User: The target is a DUF1488 family protein from Lichenibacterium. Where does this 76-residue minibinder sit on it?

Target: MPLKPTRLPAEEERFEVRFIMREGEEEVDCFVDESAIEDLDGGEDDALVERFGRHRALFEAIASWLHDEGEIPRVELHHVVQFRER

Starting binder: MSPEEREAWRLAKEFQEQYRRFRRALGGNWTPEAYEIYNTHEEFKAVVRDPEFDPEAVARVAERGLRLLKRYEARQ

Advisor: It covers a largely acidic surface around target Phe15, a loop residue enclosed by binder Trp9, Ala12, Lys13, Gln16, Phe44 and Val48. All structures and effects here are model predictions, untested by experiment.

User: With the start as the working design, what does Arg23Asp/Glu42Arg do?

Advisor: Computed binding goes down, and the binder's placement becomes uncertain. Neither position 23 in helix 1 nor 42 in helix 2 steadily touches the target beforehand, so lost contacts don't explain it.

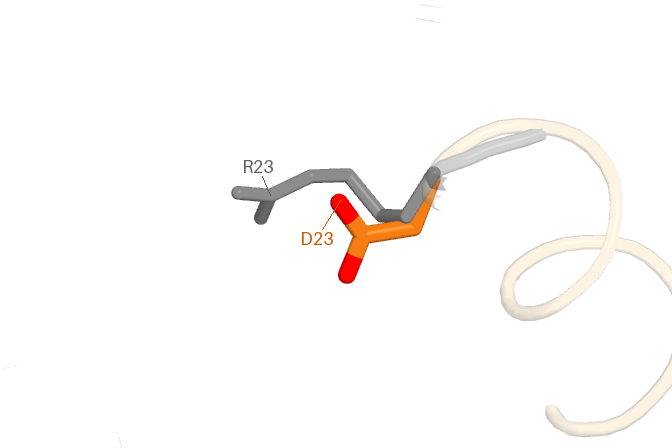
Arg23Asp overlaid on the earlier pose, with the old side chain gray and the new orange; target residues, otherwise blue, are too distant to appear. Only one of the repeated predictions is pictured each time, with dashes for its possible hydrogen bonds; a bond that most other predictions lack is treated as absent in the text.

User: What about Arg49Asn, in helix 2?

Advisor: It is predicted to be strongly deleterious. Arg49 hydrogen-bonds to the backbone of target Arg14 and Phe15 and forms salt bridges with Glu16 and Asp33. Short, neutral asparagine probably cannot span that network, and no reliable pose emerges.

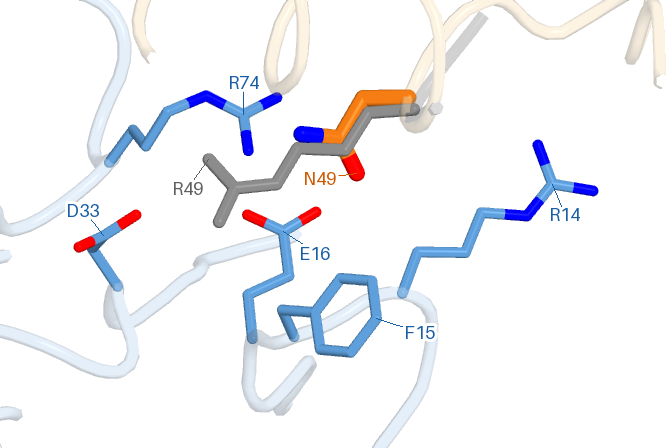
Arg49Asn overlaid on the earlier pose, beside target Arg14, Phe15, Glu16 and Asp33.

User: And Arg49Lys?

Advisor: It underperforms badly in silico, with no settled placement. Lysine keeps the charge but lacks arginine's branched set of hydrogen-bond donors, suggesting that charge alone is insufficient.

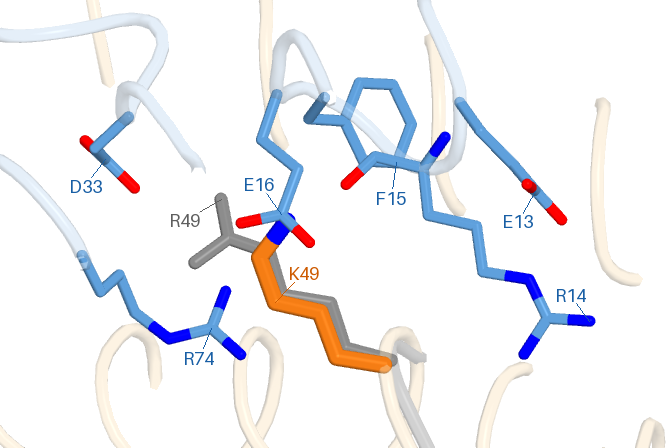
Arg49Lys overlaid on the earlier pose, near target Arg14, Phe15, Glu16 and Asp33.

User: How does Ala12Ile fare?

Advisor: Computed binding falls sharply, leaving the pose uncertain. Ala12 in helix 1 rests against target Phe15, where there may be no room for a branched side chain.

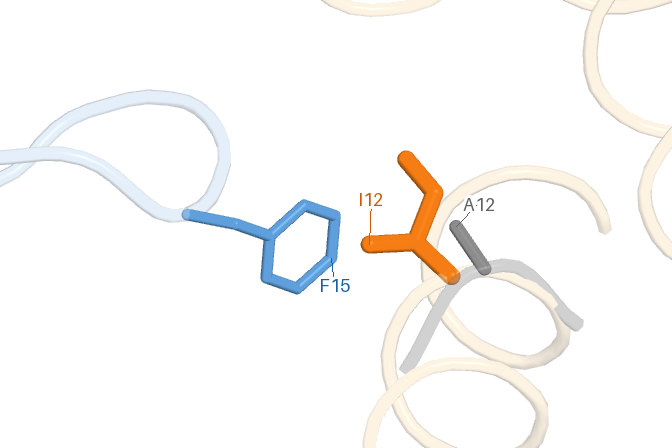
Ala12Ile overlaid on the earlier pose, beside target Phe15.

User: What happens with Lys45Ile, in helix 2?

Advisor: The swap is predicted to be highly deleterious. Isoleucine cannot replace lysine's salt bridge to target Asp33, which this arrangement may need, and the binder has no dependable placement.

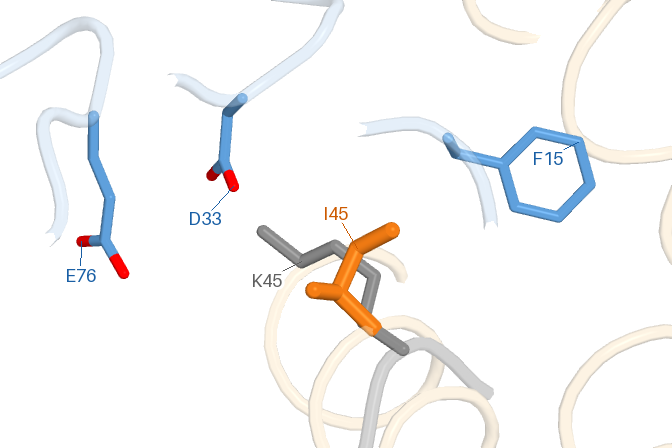
Lys45Ile with target Phe15, Asp33 and Glu76.

User: What about Arg49Met?

Advisor: Computed binding drops steeply, without a reliable pose. Methionine offers length but neither charge nor hydrogen-bond donors, again pointing to the value of arginine's polar network in the starting arrangement.

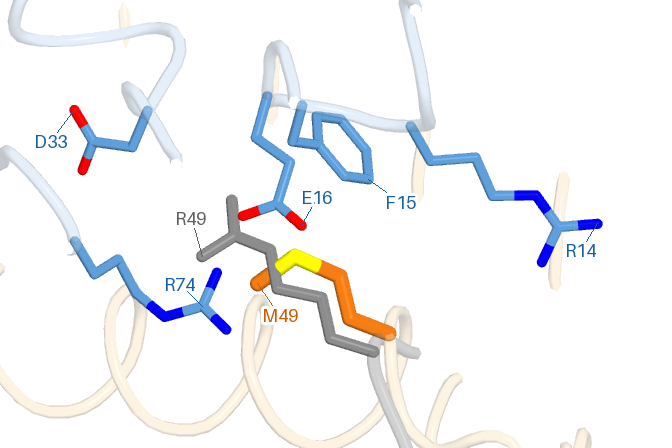
Arg49Met with target Arg14, Phe15, Glu16 and Asp33.

User: And Ser2Thr/Glu42Arg?

Advisor: This design underperforms in silico. Neither position 2, in the opening loop, nor 42 holds a steady target contact before or after, so the cause is unclear.

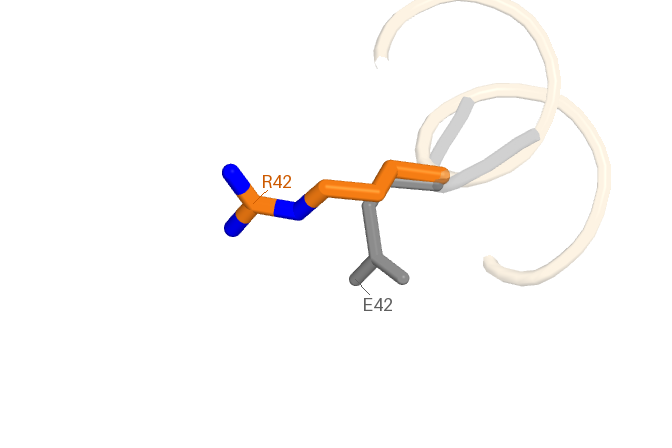
Glu42Arg, with no target residue near enough to draw.

User: What does Arg24Thr do?

Advisor: Computed binding goes far down, and the pose becomes doubtful. From helix 1, Arg24 forms salt bridges with target Glu38 and Glu44. Threonine lacks the charge and probably the reach to hold that acidic patch.

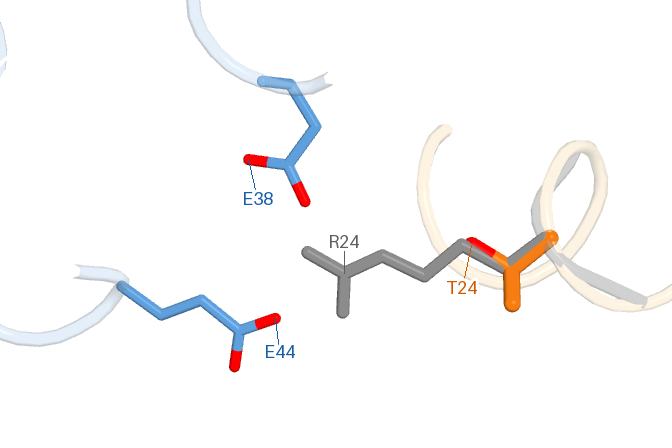
Arg24Thr overlaid on the earlier pose, with target Glu38 and Glu44.

User: How about Lys45Ile/Ala57Glu?

Advisor: It underperforms severely in silico and cannot be placed reliably. Ala57 in helix 3 has no lasting target contact, and Lys45Ile alone does similar damage, so losing the bridge to target Asp33 is the likelier cause.

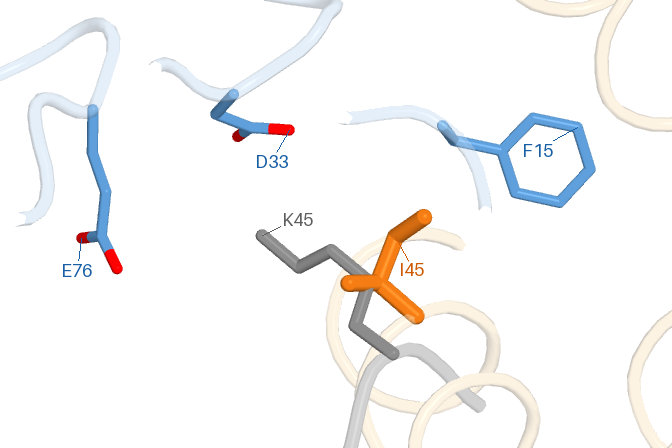
Lys45Ile beside target Phe15, Asp33 and Glu76.

User: And Lys13Glu/Arg49Asn?

Advisor: The pair is predicted to be strongly deleterious, with no clear pose. Lys13 in helix 1 lies against target Phe15, but Arg49Asn alone is already very costly, so glutamate's effect is unresolved.

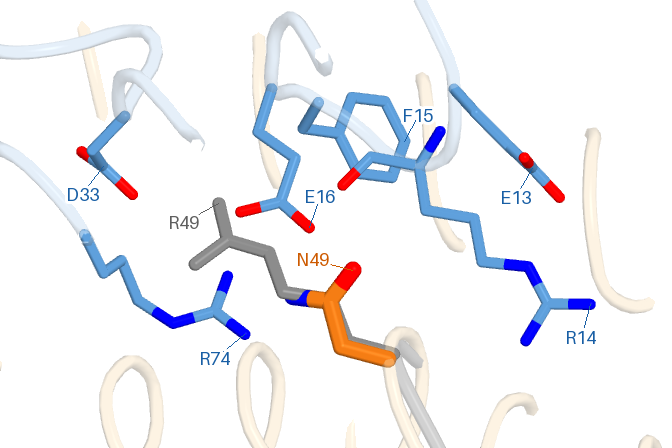
Arg49Asn overlaid on the earlier pose, near target Glu13, Arg14, Phe15 and Glu16.

User: And Arg23Asp/Arg49Asn?

Advisor: Computed binding goes up greatly, and this becomes the working design. The pose shifts. Where Arg23 had no steady partner, Asp23 nestles against target Leu77 and His78, hydrogen-bonding to their backbone and the histidine side chain, despite nearby Glu76. A short carboxylate is well suited to accepting such bonds. Asn49 gives up arginine's salt bridges but hydrogen-bonds to target Glu16 and the Arg14 backbone.

Elsewhere, binder Gln16 switches from target Glu34 to Asp33, and binder Tyr19 gains a hydrogen bond to Glu76. Binder Arg20 and Arg24 lose their respective bridges to Glu34 and Glu38. Each swap has underperformed in other designs, so they seem to cooperate, although Arg23Asp is never seen alone.

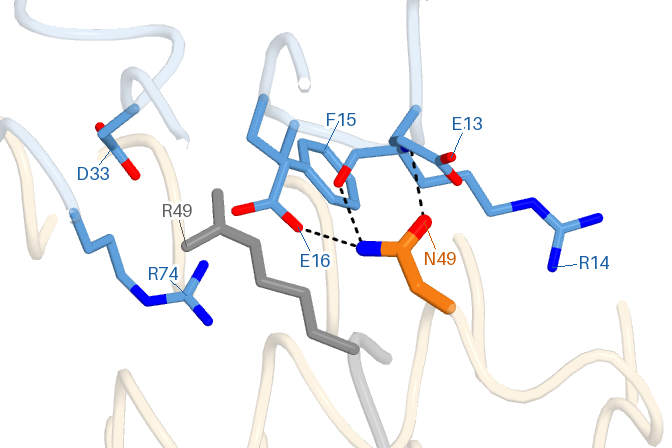
Arg49Asn with target Glu13, Arg14, Phe15 and Glu16.

User: What does Glu42Arg do on this background?

Advisor: It is predicted to be beneficial and joins the working design. Glu42 has no steady contact, and Arg42 merely approaches the like-charged target Arg74, so contacts don't explain the gain. Earlier pairs containing this swap underperform, suggesting that its value depends on context.

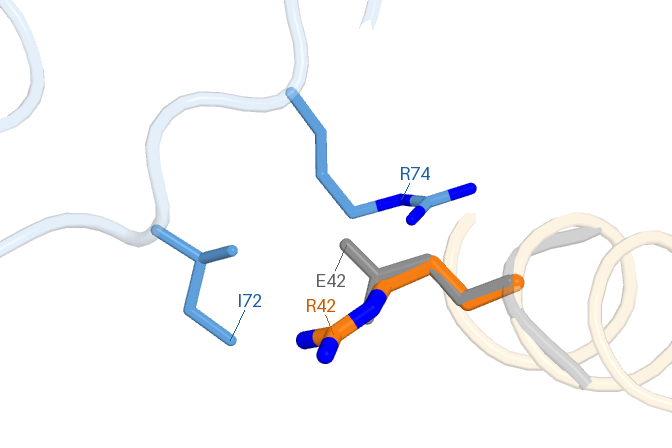
Glu42Arg with target Ile72 and Arg74.

User: How does Lys45Ile/Glu52Pro compare?

Advisor: It is predicted to be neutral, so neither swap is kept. Lys45 now bridges to target Glu16 and Asp33 and bonds to the Phe15 backbone, but sits near positive Arg74. Ile45 simply leans on Arg74, while loop position 52 has no steady contact either way. New packing and reduced repulsion may offset the lost bonds in this pose.

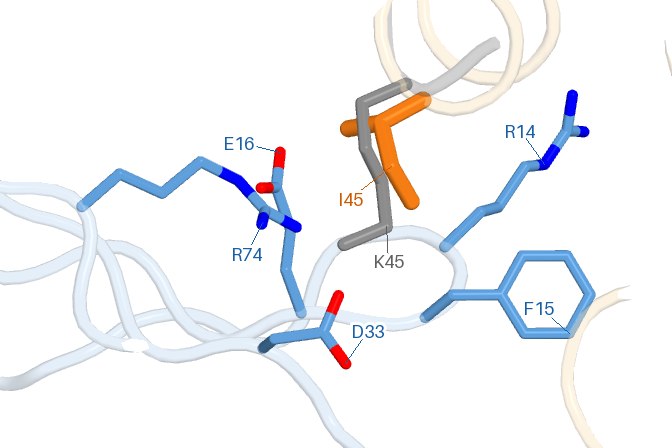
Lys45Ile with target Phe15, Glu16, Asp33 and Arg74.

User: What about Leu26Glu/Lys45Arg?

Advisor: Computed binding goes down sharply. Leu26 in helix 1 touches target His78, whereas Glu26 does not. Binder Trp30 also leaves His78, and Asp23 loses its packing with Leu77. Arg45 adds a salt bridge to target Glu76 but drops the Phe15 backbone bond. Loosening around His78 is a plausible cause, though neither swap is isolated.

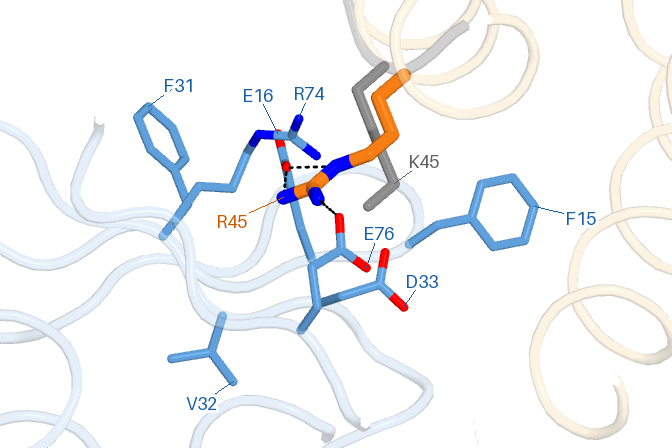
Lys45Arg with target Phe15, Glu16, Asp33, Arg74 and Glu76.

User: And Phe44Tyr, in helix 2?

Advisor: It underperforms by a wide margin in silico. Either ring meets target Phe15, and binder His41 gains a hydrogen bond to Glu76, but binder Ala12 and Val48 lose packing against Phe15 and Arg14, respectively. The added hydroxyl may disturb this snug, nonpolar cluster.

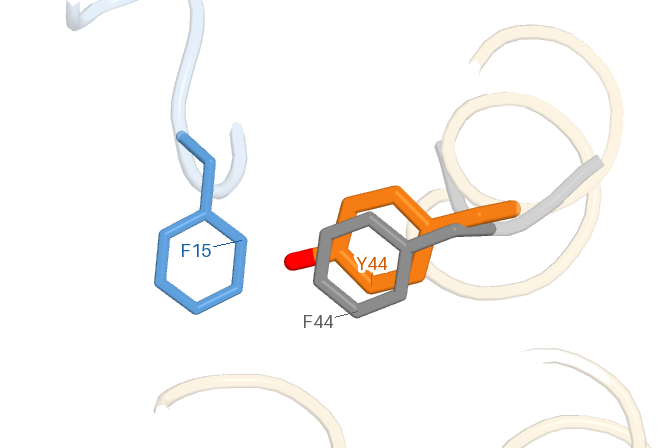
Phe44Tyr beside target Phe15.

User: What does His41Gln do?

Advisor: It is predicted to be strongly deleterious. His41 in helix 2 only grazes target Asp33 and Glu76. Gln41 hydrogen-bonds to Asp33, but binder Gln16 loses its own bond there, and Lys45 loses packing against target Glu16. The glutamines may compete for the same partner.

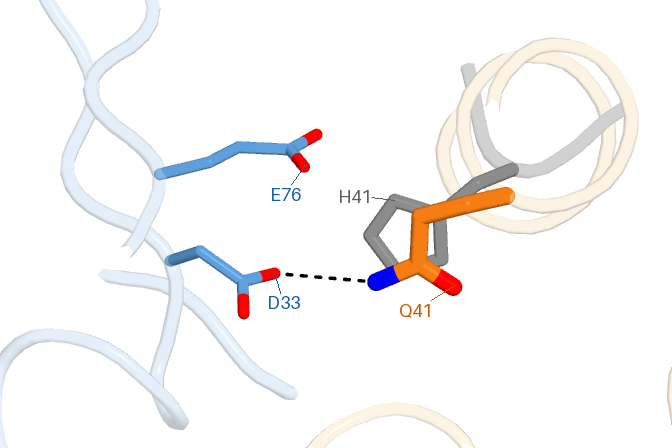
His41Gln with target Asp33 and Glu76.

User: Which design is best overall, and what does this target want?

Advisor: Arg23Asp/Glu42Arg/Arg49Asn is best, far outperforming the start in silico with a confidently predicted interface.

Final binder: MSPEEREAWRLAKEFQEQYRRFDRALGGNWTPEAYEIYNTHREFKAVVNDPEFDPEAVARVAERGLRLLKRYEARQ

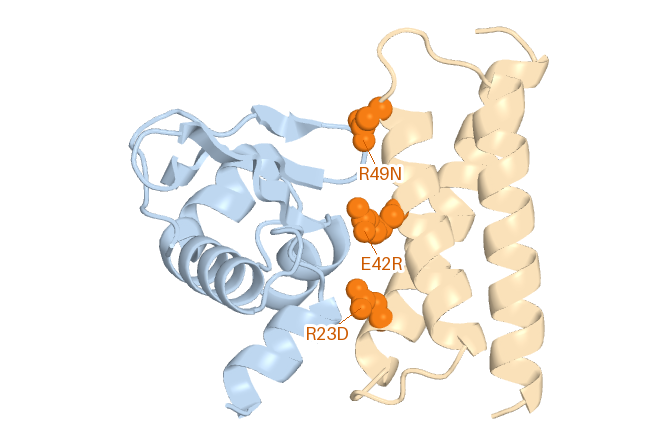
The final complex, with the target pale blue, the binder pale orange, and Arg23Asp/Glu42Arg/Arg49Asn as orange spheres.

The predictions favor a close fit around target Phe15, built from binder Trp9, Lys13 and Val48, a small Ala12 and a nonpolar Phe44. They also favor a foothold at target Leu77 and His78, where binder Asp23 accepts hydrogen bonds and the bulky Leu26, Trp30 and Tyr38 surround the histidine. Asn49 is favored only alongside Asp23, and Arg42 only once both are present.

The target's acidic residues suit hydrogen-bond donors at binder Gln16 and Tyr19 and positive side chains at Arg20, Arg24 and Lys45, although the shifted pose appears to tolerate isoleucine at 45. The predictions argue against adding bulk or a hydroxyl beside target Phe15, loosening the packing around His78, or introducing a donor that competes with binder Gln16 for target Asp33.